# Antibody Fv substitutions against UPF0352 protein Ssed_1809

Target, UPF0352 protein Ssed_1809 from Gammaproteobacteria: MAIQSKYSNTQVESIIAEVSAVLDKHQAPTDLRLMVLGNCVTDLLARKVPQEARAAVAEQFSKALAQSVKG

Starting Fv, numbered sequentially along each chain: VH: QVQLVQSGAEVKKPGSSVKVSCKASGYTDTFAAISWVRQAPGQGLEYLGYIFPFSGTANYNDKFKGRVTITADKSTSTAYMELSSLRSEDTAVYYCARSDDFFLPFSLEVWGQGTMVTVSS VL: DVVMTQSPLSLPVTLGQPASISCRSSQSQKSNNIRNGVYWFQQRPGQSPRRLIYKNSNKDSGVPDRFSGSGSGTDFTLKISRVEAEDVGVYYCMQGSFSHVTFGQGTKLEIK

Modelled complex:
Amino acid sequence: MAIQSKYSNTQVESIIAEVSAVLDKHQAPTDLRLMVLGNCVTDLLARKVPQEARAAVAEQFSKALAQSVKG
Amino acid sequence: QVQLVQSGAEVKKPGSSVKVSCKASGYTDTFAAISWVRQAPGQGLEYLGYIFPFSGTANYNDKFKGRVTITADKSTSTAYMELSSLRSEDTAVYYCARSDDFFLPFSLEVWGQGTMVTVSS
Amino acid sequence: DVVMTQSPLSLPVTLGQPASISCRSSQSQKSNNIRNGVYWFQQRPGQSPRRLIYKNSNKDSGVPDRFSGSGSGTDFTLKISRVEAEDVGVYYCMQGSFSHVTFGQGTKLEIK
Repeated sequence: MAIQSKYSNTQVESIIAEVSAVLDKHQAPTDLRLMVLGNCVTDLLARKVPQEARAAVAEQFSKALAQSVKG
Repeated sequence: QVQLVQSGAEVKKPGSSVKVSCKASGYTDTFAAISWVRQAPGQGLEYLGYIFPFSGTANYNDKFKGRVTITADKSTSTAYMELSSLRSEDTAVYYCARSDDFFLPFSLEVWGQGTMVTVSS
Repeated sequence: DVVMTQSPLSLPVTLGQPASISCRSSQSQKSNNIRNGVYWFQQRPGQSPRRLIYKNSNKDSGVPDRFSGSGSGTDFTLKISRVEAEDVGVYYCMQGSFSHVTFGQGTKLEIK
């Protein structure tokens, strides 16, 4: 069985650009962008992750973010 | 850990202004919001507004709009609250408080010691 | 405008007995305790407020197990299962949102 990528680079980049465009339209400064994006992630986890597992998933996400921003 | 240390007590005349400082010590994140809350003698807590020190973006309780100014100096990790056109009703202890949630500025975990401001003729 | 109404305003309690403080919000969305959550603060005599509970029911580190928060919608409760002498003070509920931050009037807890 061939393993296929679930998402194309074009799909991911297009969605990121659309999200960024919304923030640009509102002329959101950095702190507002972080508040909005953080709350979007929070809502997603609250909706899709069982309550007892949310802290662990959030910690994994936070560690991944910290690693991803290292130059 | 993070501690908030406020400036000393002030005695002011009606019509003047007061500026209270709030210095964060220990590890501080420039994205964490600093809020201001006051408490008149024998009364409850009243929210004034908050600031994100990184951007300098401040938000105010509508009741105090036009009289309160909240600022921050990132280089000294210090937030400021200035209240103008003082009246005797503004006599209160003024607290700063820091949010532990970068996405929710009103999540007031750490509080300063308070600054007594007395407005009298 | 959101109003937070606490009951009772004065709460004399015998040592070792339970205490219950109610807080009612004039505005509610059951689905949004994250961005419209209720917080509980304790203010001991002569001290700054101390957060006990965040987002309705989450207890802060170092807060004794006898404290608990609950509620949703418009009705929220802080409970102390067995009151101790150190619990004397004023307790405030607060609803926080991006548009407003509103404290209740406070409940003065005293040992009778």

All structures and binding effects were computed rather than measured, and may be mistaken.

1. VH p.Phe52Leu with VL p.Ile34Asp greatly increased predicted affinity over the starting Fv, the initial reference. The smaller VH Leu52 still lay against target Asp31 and Met35, whereas VL Asp34 lost the isoleucine's contact with target Thr42. VH Ser55 gained packing with target Pro29 and a backbone hydrogen bond to target Asp31, suggesting that CDR-H2 settled more closely. Neither substitution could be credited alone, and both entered the new reference.

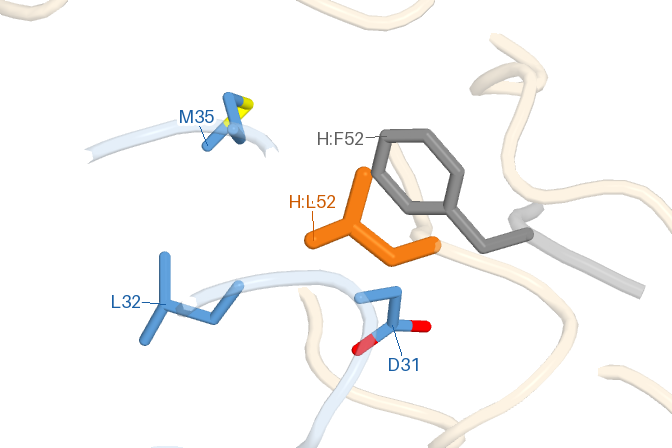
VH p.Phe52Leu, with the old side chain gray, the new one orange, and target Asp31, Leu32 and Met35 blue. Throughout, dashed lines are the polar contacts of just the one model drawn; the discussion ignores those that don't recur across predictions.

2. VH p.Leu104Tyr was predicted to destabilize the complex markedly. The CDR-H3 leucine had only grazed target Asn39, and tyrosine found no lasting partner. Nearby, VH Phe102 gained contact with target Leu34 while VH Phe103 lost target Thr42, so the bulkier ring may have disturbed the loop. Leucine was retained.

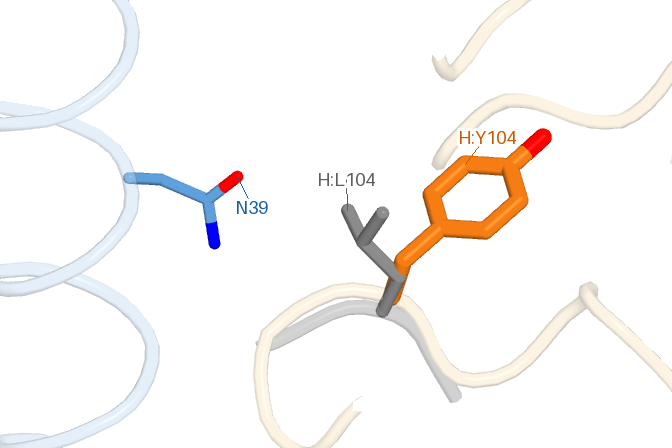
VH p.Leu104Tyr beside target Asn39.

3. The mutant combining VH p.Thr57Tyr and VL p.Asp34Ile came out ahead in the prediction. In CDR-H2, threonine had scarcely reached target Pro29, whereas tyrosine rested against target Leu32. The restored CDR-L1 isoleucine met target Thr42 and Ala46, where aspartate had held no stable contact, and VH Phe102 gained target Asp31 and Leu34. Added nonpolar packing plausibly helped, although the share of each substitution was unresolved. This mutant became the reference.

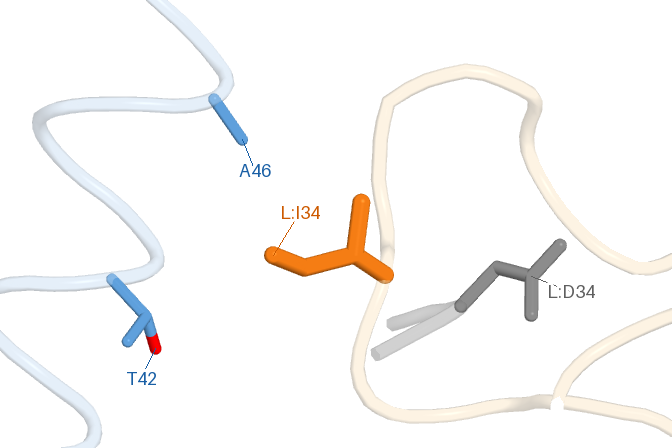
VL p.Asp34Ile with target Thr42 and Ala46.

4. Computed binding went down sharply with VH p.Ser55Lys and VH p.Tyr57Trp. In the reference, VH Ser55 touched target Pro29 and hydrogen-bonded to target Asp31, while VH Tyr57 covered target Leu32. The mutant could not be placed reliably, leaving its contacts unknown. Larger side chains may have crowded this end of the target helix, despite lysine's charge complementing aspartate. Neither was kept.

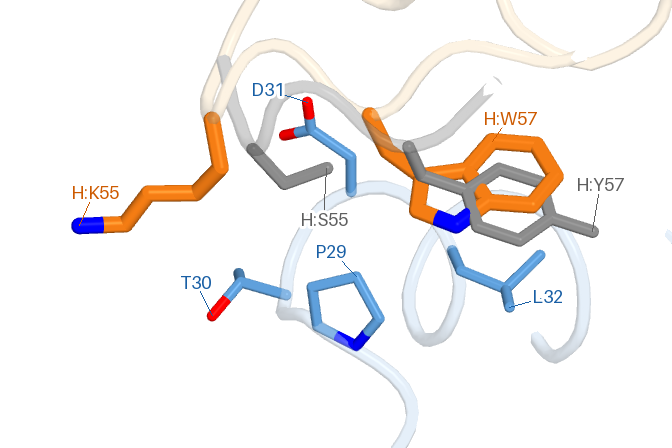
VH p.Ser55Lys and VH p.Tyr57Trp near target Pro29, Thr30, Asp31 and Leu32.

5. Predicted affinity decreased when VL p.Ile34Val was paired with VL p.Phe98Ile. Valine preserved the contacts with target Thr42 and Ala46, but the CDR-L3 isoleucine only skimmed target Met35 and Asn39, against which phenylalanine had packed. Loss of the broad ring was thus the likelier cause, though the pairing did not isolate it. The reference stood.

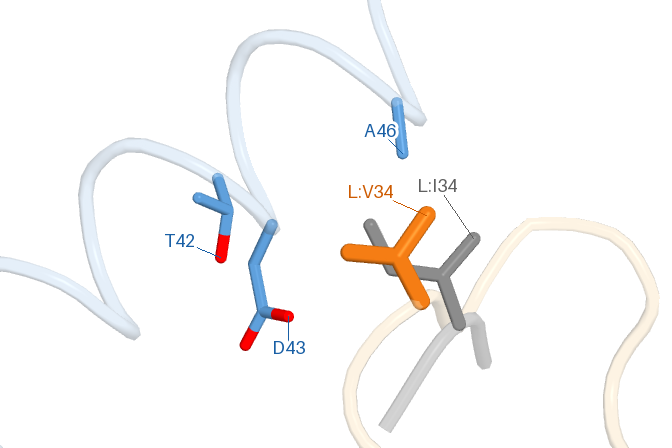
VL p.Ile34Val with target Thr42, Asp43 and Ala46.

6. VH p.Tyr50Phe left computed binding essentially unchanged. Tyrosine had made only marginal contact with target Met35, and phenylalanine made none that persisted. VL Ile34 also lost its contact with target Thr42. The hydroxyl appeared to matter little at this peripheral CDR-H2 position, and the reference kept tyrosine.

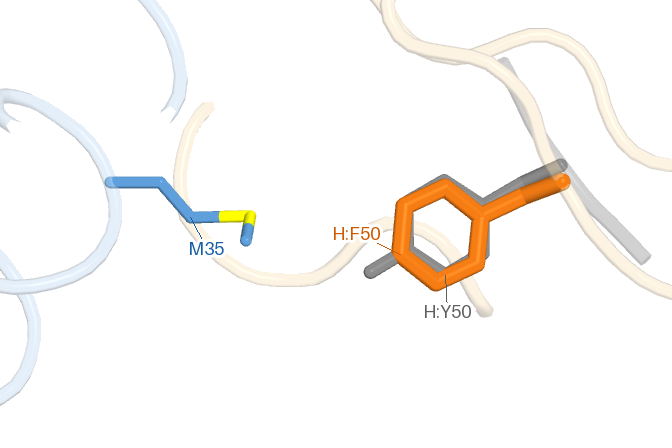
VH p.Tyr50Phe beside target Met35.

7. With VL p.Phe98Ala, the Fv came out far behind in the prediction. Alanine's methyl group did not replace the ring's packing against target Met35 and Asn39. In addition, VH Phe102 lost target Asp31 and VH Phe103 lost target Thr42. This single substitution suggested that the VL ring both covered target surface and helped position CDR-H3, and it was not adopted.

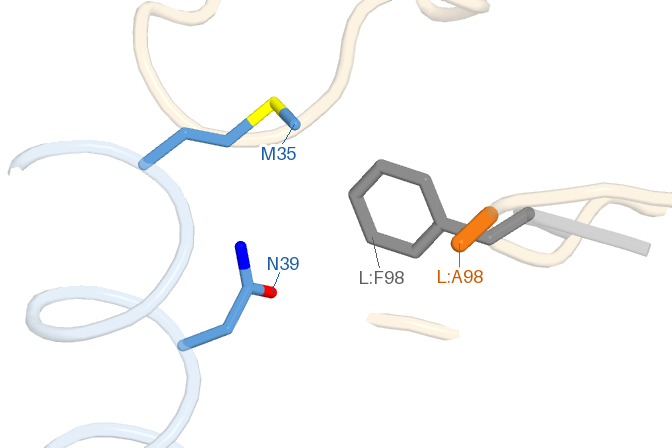
VL p.Phe98Ala with target Met35 and Asn39.

8. Together, VH p.Leu52Trp and VH p.Ser55Gly were predicted to destabilize the complex severely. Leucine had fitted against target Asp31, Leu32 and Met35, with serine hydrogen-bonding to that same aspartate. No dependable binding arrangement emerged for the mutant. Tryptophan may have been too large, while glycine removed a hydroxyl and could have loosened the loop. The reference was unchanged.

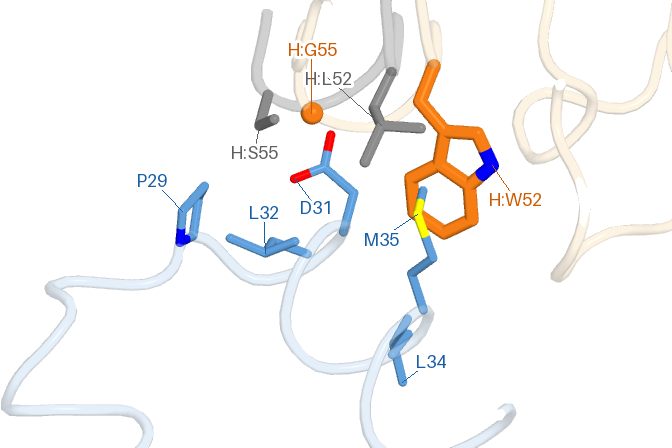
VH p.Leu52Trp and VH p.Ser55Gly among target Pro29, Asp31, Leu32, Leu34 and Met35.

9. VH p.Pro53Ile increased predicted affinity. Like proline, isoleucine merely brushed target Asp31, so its own contacts did not explain the gain. However, VH Phe31 in CDR-H1 newly reached target Thr30. Replacing the constrained proline may have let the adjacent loops adjust, and isoleucine was carried into the reference.

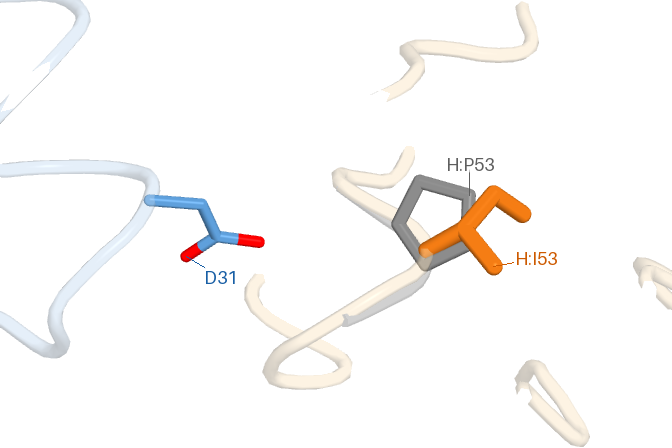
VH p.Pro53Ile beside target Asp31.

10. Computed binding went down with VH p.Phe102Tyr. The CDR-H3 ring still lay against target Asp31, Leu34 and Met35, and tyrosine added a hydrogen bond to the backbone of target Asp31. That bond may not have repaid the cost of stripping water from a hydroxyl in partly nonpolar surroundings. Phenylalanine stayed.

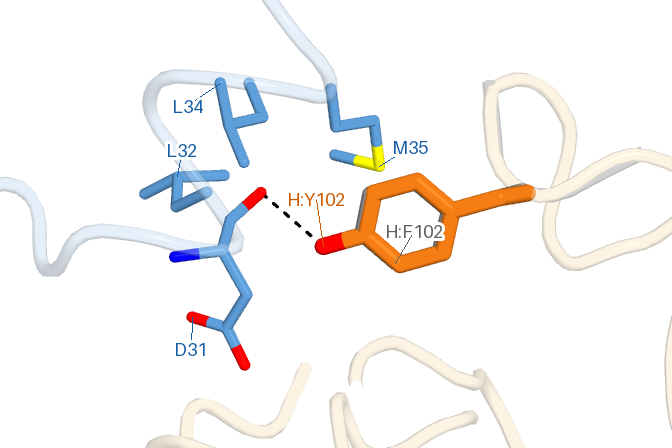
VH p.Phe102Tyr with target Asp31, Leu32, Leu34 and Met35.

11. VH p.Phe102Leu came out behind the reference in the prediction. Of the ring's contacts with target Asp31, Leu34 and Met35, leucine kept only a glancing touch on the methionine. VH Phe103 also lost target Thr42, and VL Ile34 lost target Thr42 and Ala46. Hydrophobicity without the ring's reach and shape seemed insufficient, and the substitution was dropped.

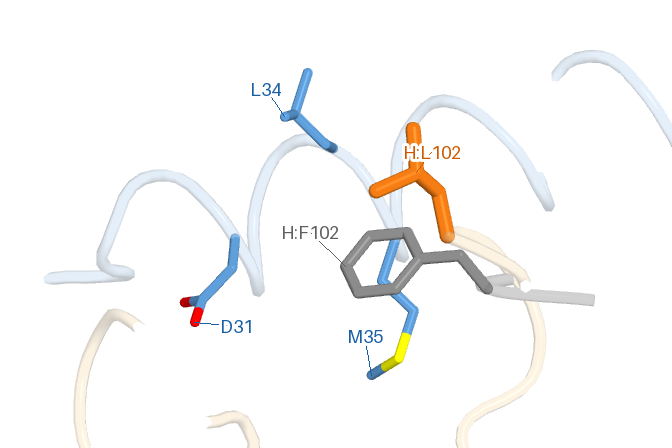
VH p.Phe102Leu with target Asp31, Leu34 and Met35.

12. For VH p.Phe103Ser with VL p.Ile34Met, predicted affinity decreased steeply. VH Phe103 had covered target Gly38 and Thr42 and formed a backbone hydrogen bond to target Asn39, while VL Ile34 met target Thr42 and Ala46. The mutant's position on the target was uncertain. Serine probably could not fill the space over the helical glycine, although the flexible methionine may also have contributed. Neither was carried forward.

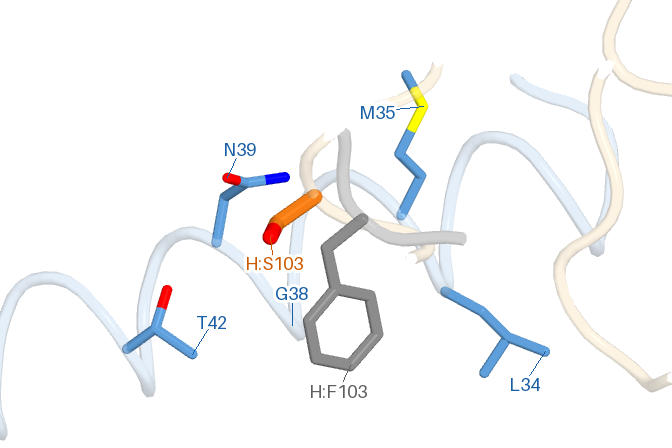
VH p.Phe103Ser, superimposed on the reference pose, with target Leu34, Met35, Gly38, Asn39 and Thr42.

13. Combining VH p.Leu52Phe with VH p.Phe103Tyr was predicted to destabilize the complex strongly. VH Phe52 retained target Asp31 and Met35 but lost target Leu32, and nearby VH Phe54 lost its packing and backbone hydrogen bond with target Asp31. VH Tyr103 kept target Gly38 and the backbone bond to target Asn39, but exchanged target Thr42 for Met35. The result agreed with mutant 1 in suggesting a preference for leucine at VH position 52, though neither isolated it. The reference remained.

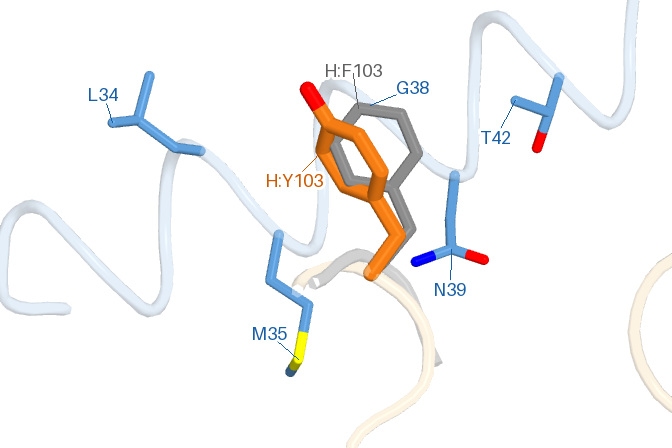
VH p.Phe103Tyr with target Leu34, Met35, Gly38, Asn39 and Thr42.

14. The mutant carrying VH p.Ile53Thr and VH p.Phe103Arg fell far behind in the prediction. Threonine, like isoleucine, hardly engaged target Asp31. Arginine lay along target Met35 and Gly38, kept the backbone bond to target Asn39, and hydrogen-bonded to target Thr42 instead of packing against it. VH Phe102 lost target Asp31. Burying a charge in place of a ring may have been costly, but an indirect effect of threonine could not be excluded. Both were discarded.

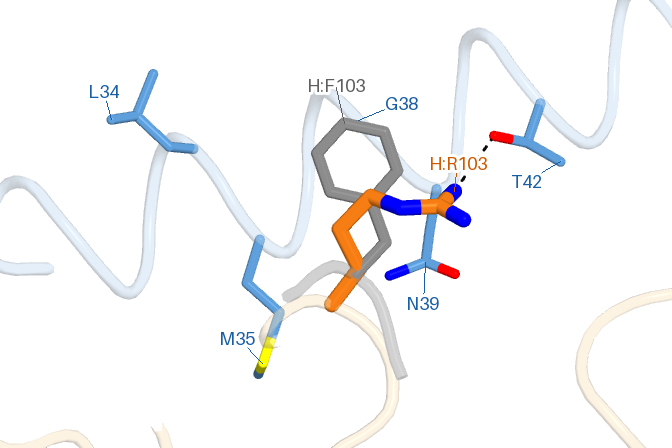
VH p.Phe103Arg with target Leu34, Met35, Gly38, Asn39 and Thr42.

15. VH p.Phe54Tyr with VH p.Ser55Val sent computed binding sharply down. Both original residues had made backbone hydrogen bonds to target Asp31, with serine also bonding through its side chain. The mutant yielded no trustworthy pose. Branched valine lacks a hydroxyl and may have disrupted this polar arrangement, although its effect was inseparable from tyrosine's. The reference was retained.

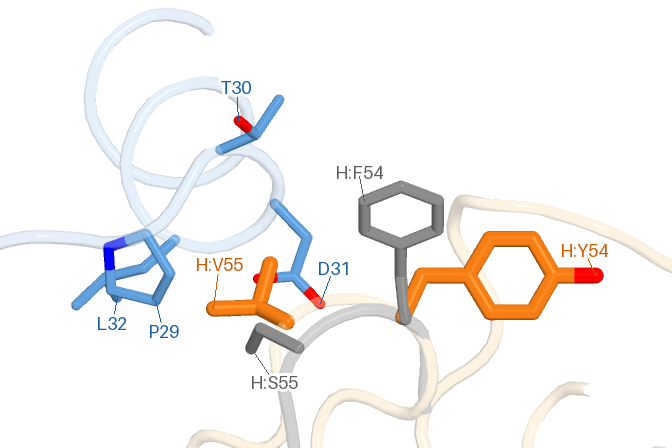
VH p.Phe54Tyr and VH p.Ser55Val, superimposed on the reference pose, with target Pro29, Thr30, Asp31 and Leu32.

16. VL p.Phe98Tyr decreased predicted affinity. The ring stayed against target Met35, but a hydrogen bond replaced its packing with target Asn39. Taken with the isoleucine and alanine mutants, this suggested that close nonpolar coverage mattered more here than an added polar bond. Phenylalanine was kept.

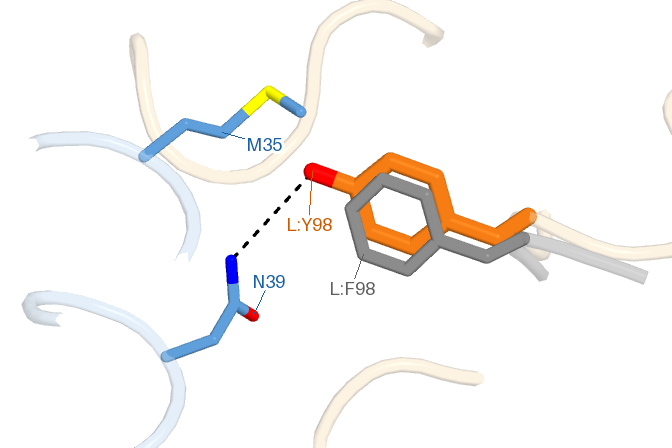
VL p.Phe98Tyr with target Met35 and Asn39.

The best design overall was mutant 9, which came out far ahead of the starting Fv in the prediction and had a confidently modelled interface. It carried VH p.Phe52Leu, p.Pro53Ile and p.Thr57Tyr, with VL back at its starting sequence.

Final Fv: VH: QVQLVQSGAEVKKPGSSVKVSCKASGYTDTFAAISWVRQAPGQGLEYLGYILIFSGYANYNDKFKGRVTITADKSTSTAYMELSSLRSEDTAVYYCARSDDFFLPFSLEVWGQGTMVTVSS VL: DVVMTQSPLSLPVTLGQPASISCRSSQSQKSNNIRNGVYWFQQRPGQSPRRLIYKNSNKDSGVPDRFSGSGSGTDFTLKISRVEAEDVGVYYCMQGSFSHVTFGQGTKLEIK

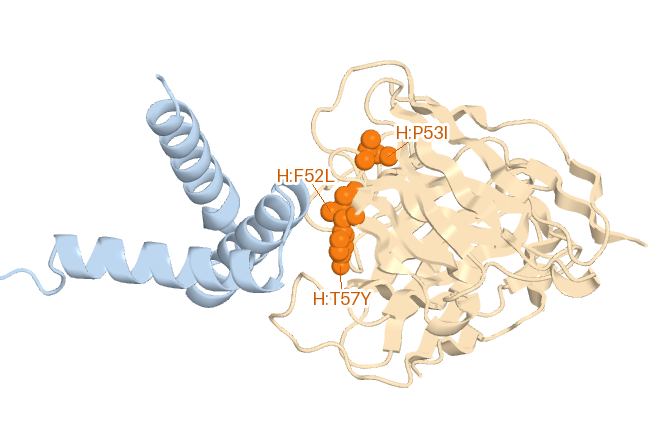
The whole final complex, with the target pale blue, the Fv pale orange and side chains differing from the start as orange spheres.

The predictions favored nonpolar coverage of the target's helical surface, anchored by polar contacts. Around target Asp31, they favored the hydrogen bonds of a small VH Ser55 and the VH Phe54 backbone, flanked by aromatic VH Phe31 over target Thr30 and Leu34. Medium-sized VH Leu52 and aromatic VH Tyr57 covered target Leu32, although neither was tested alone, and VH Ile53 seemed to help indirectly. Phenylalanine was preferred at VH 102 and VL 98, around target Met35, and apparently at VH 103, over target Gly38 and Thr42. Farther along, aliphatic VL Ile34 met target Thr42 and Ala46, and the unvaried VL Arg35 formed a salt bridge with target Asp43.

The predictions disfavored shrinking the rings at VH 102 and VL 98, adding hydroxyls to them even when hydrogen bonds resulted, and placing tyrosine at VH 104. Every mutant that replaced VH Ser55, VH Leu52 or VH Phe103 also lost much predicted affinity, though always alongside a second substitution.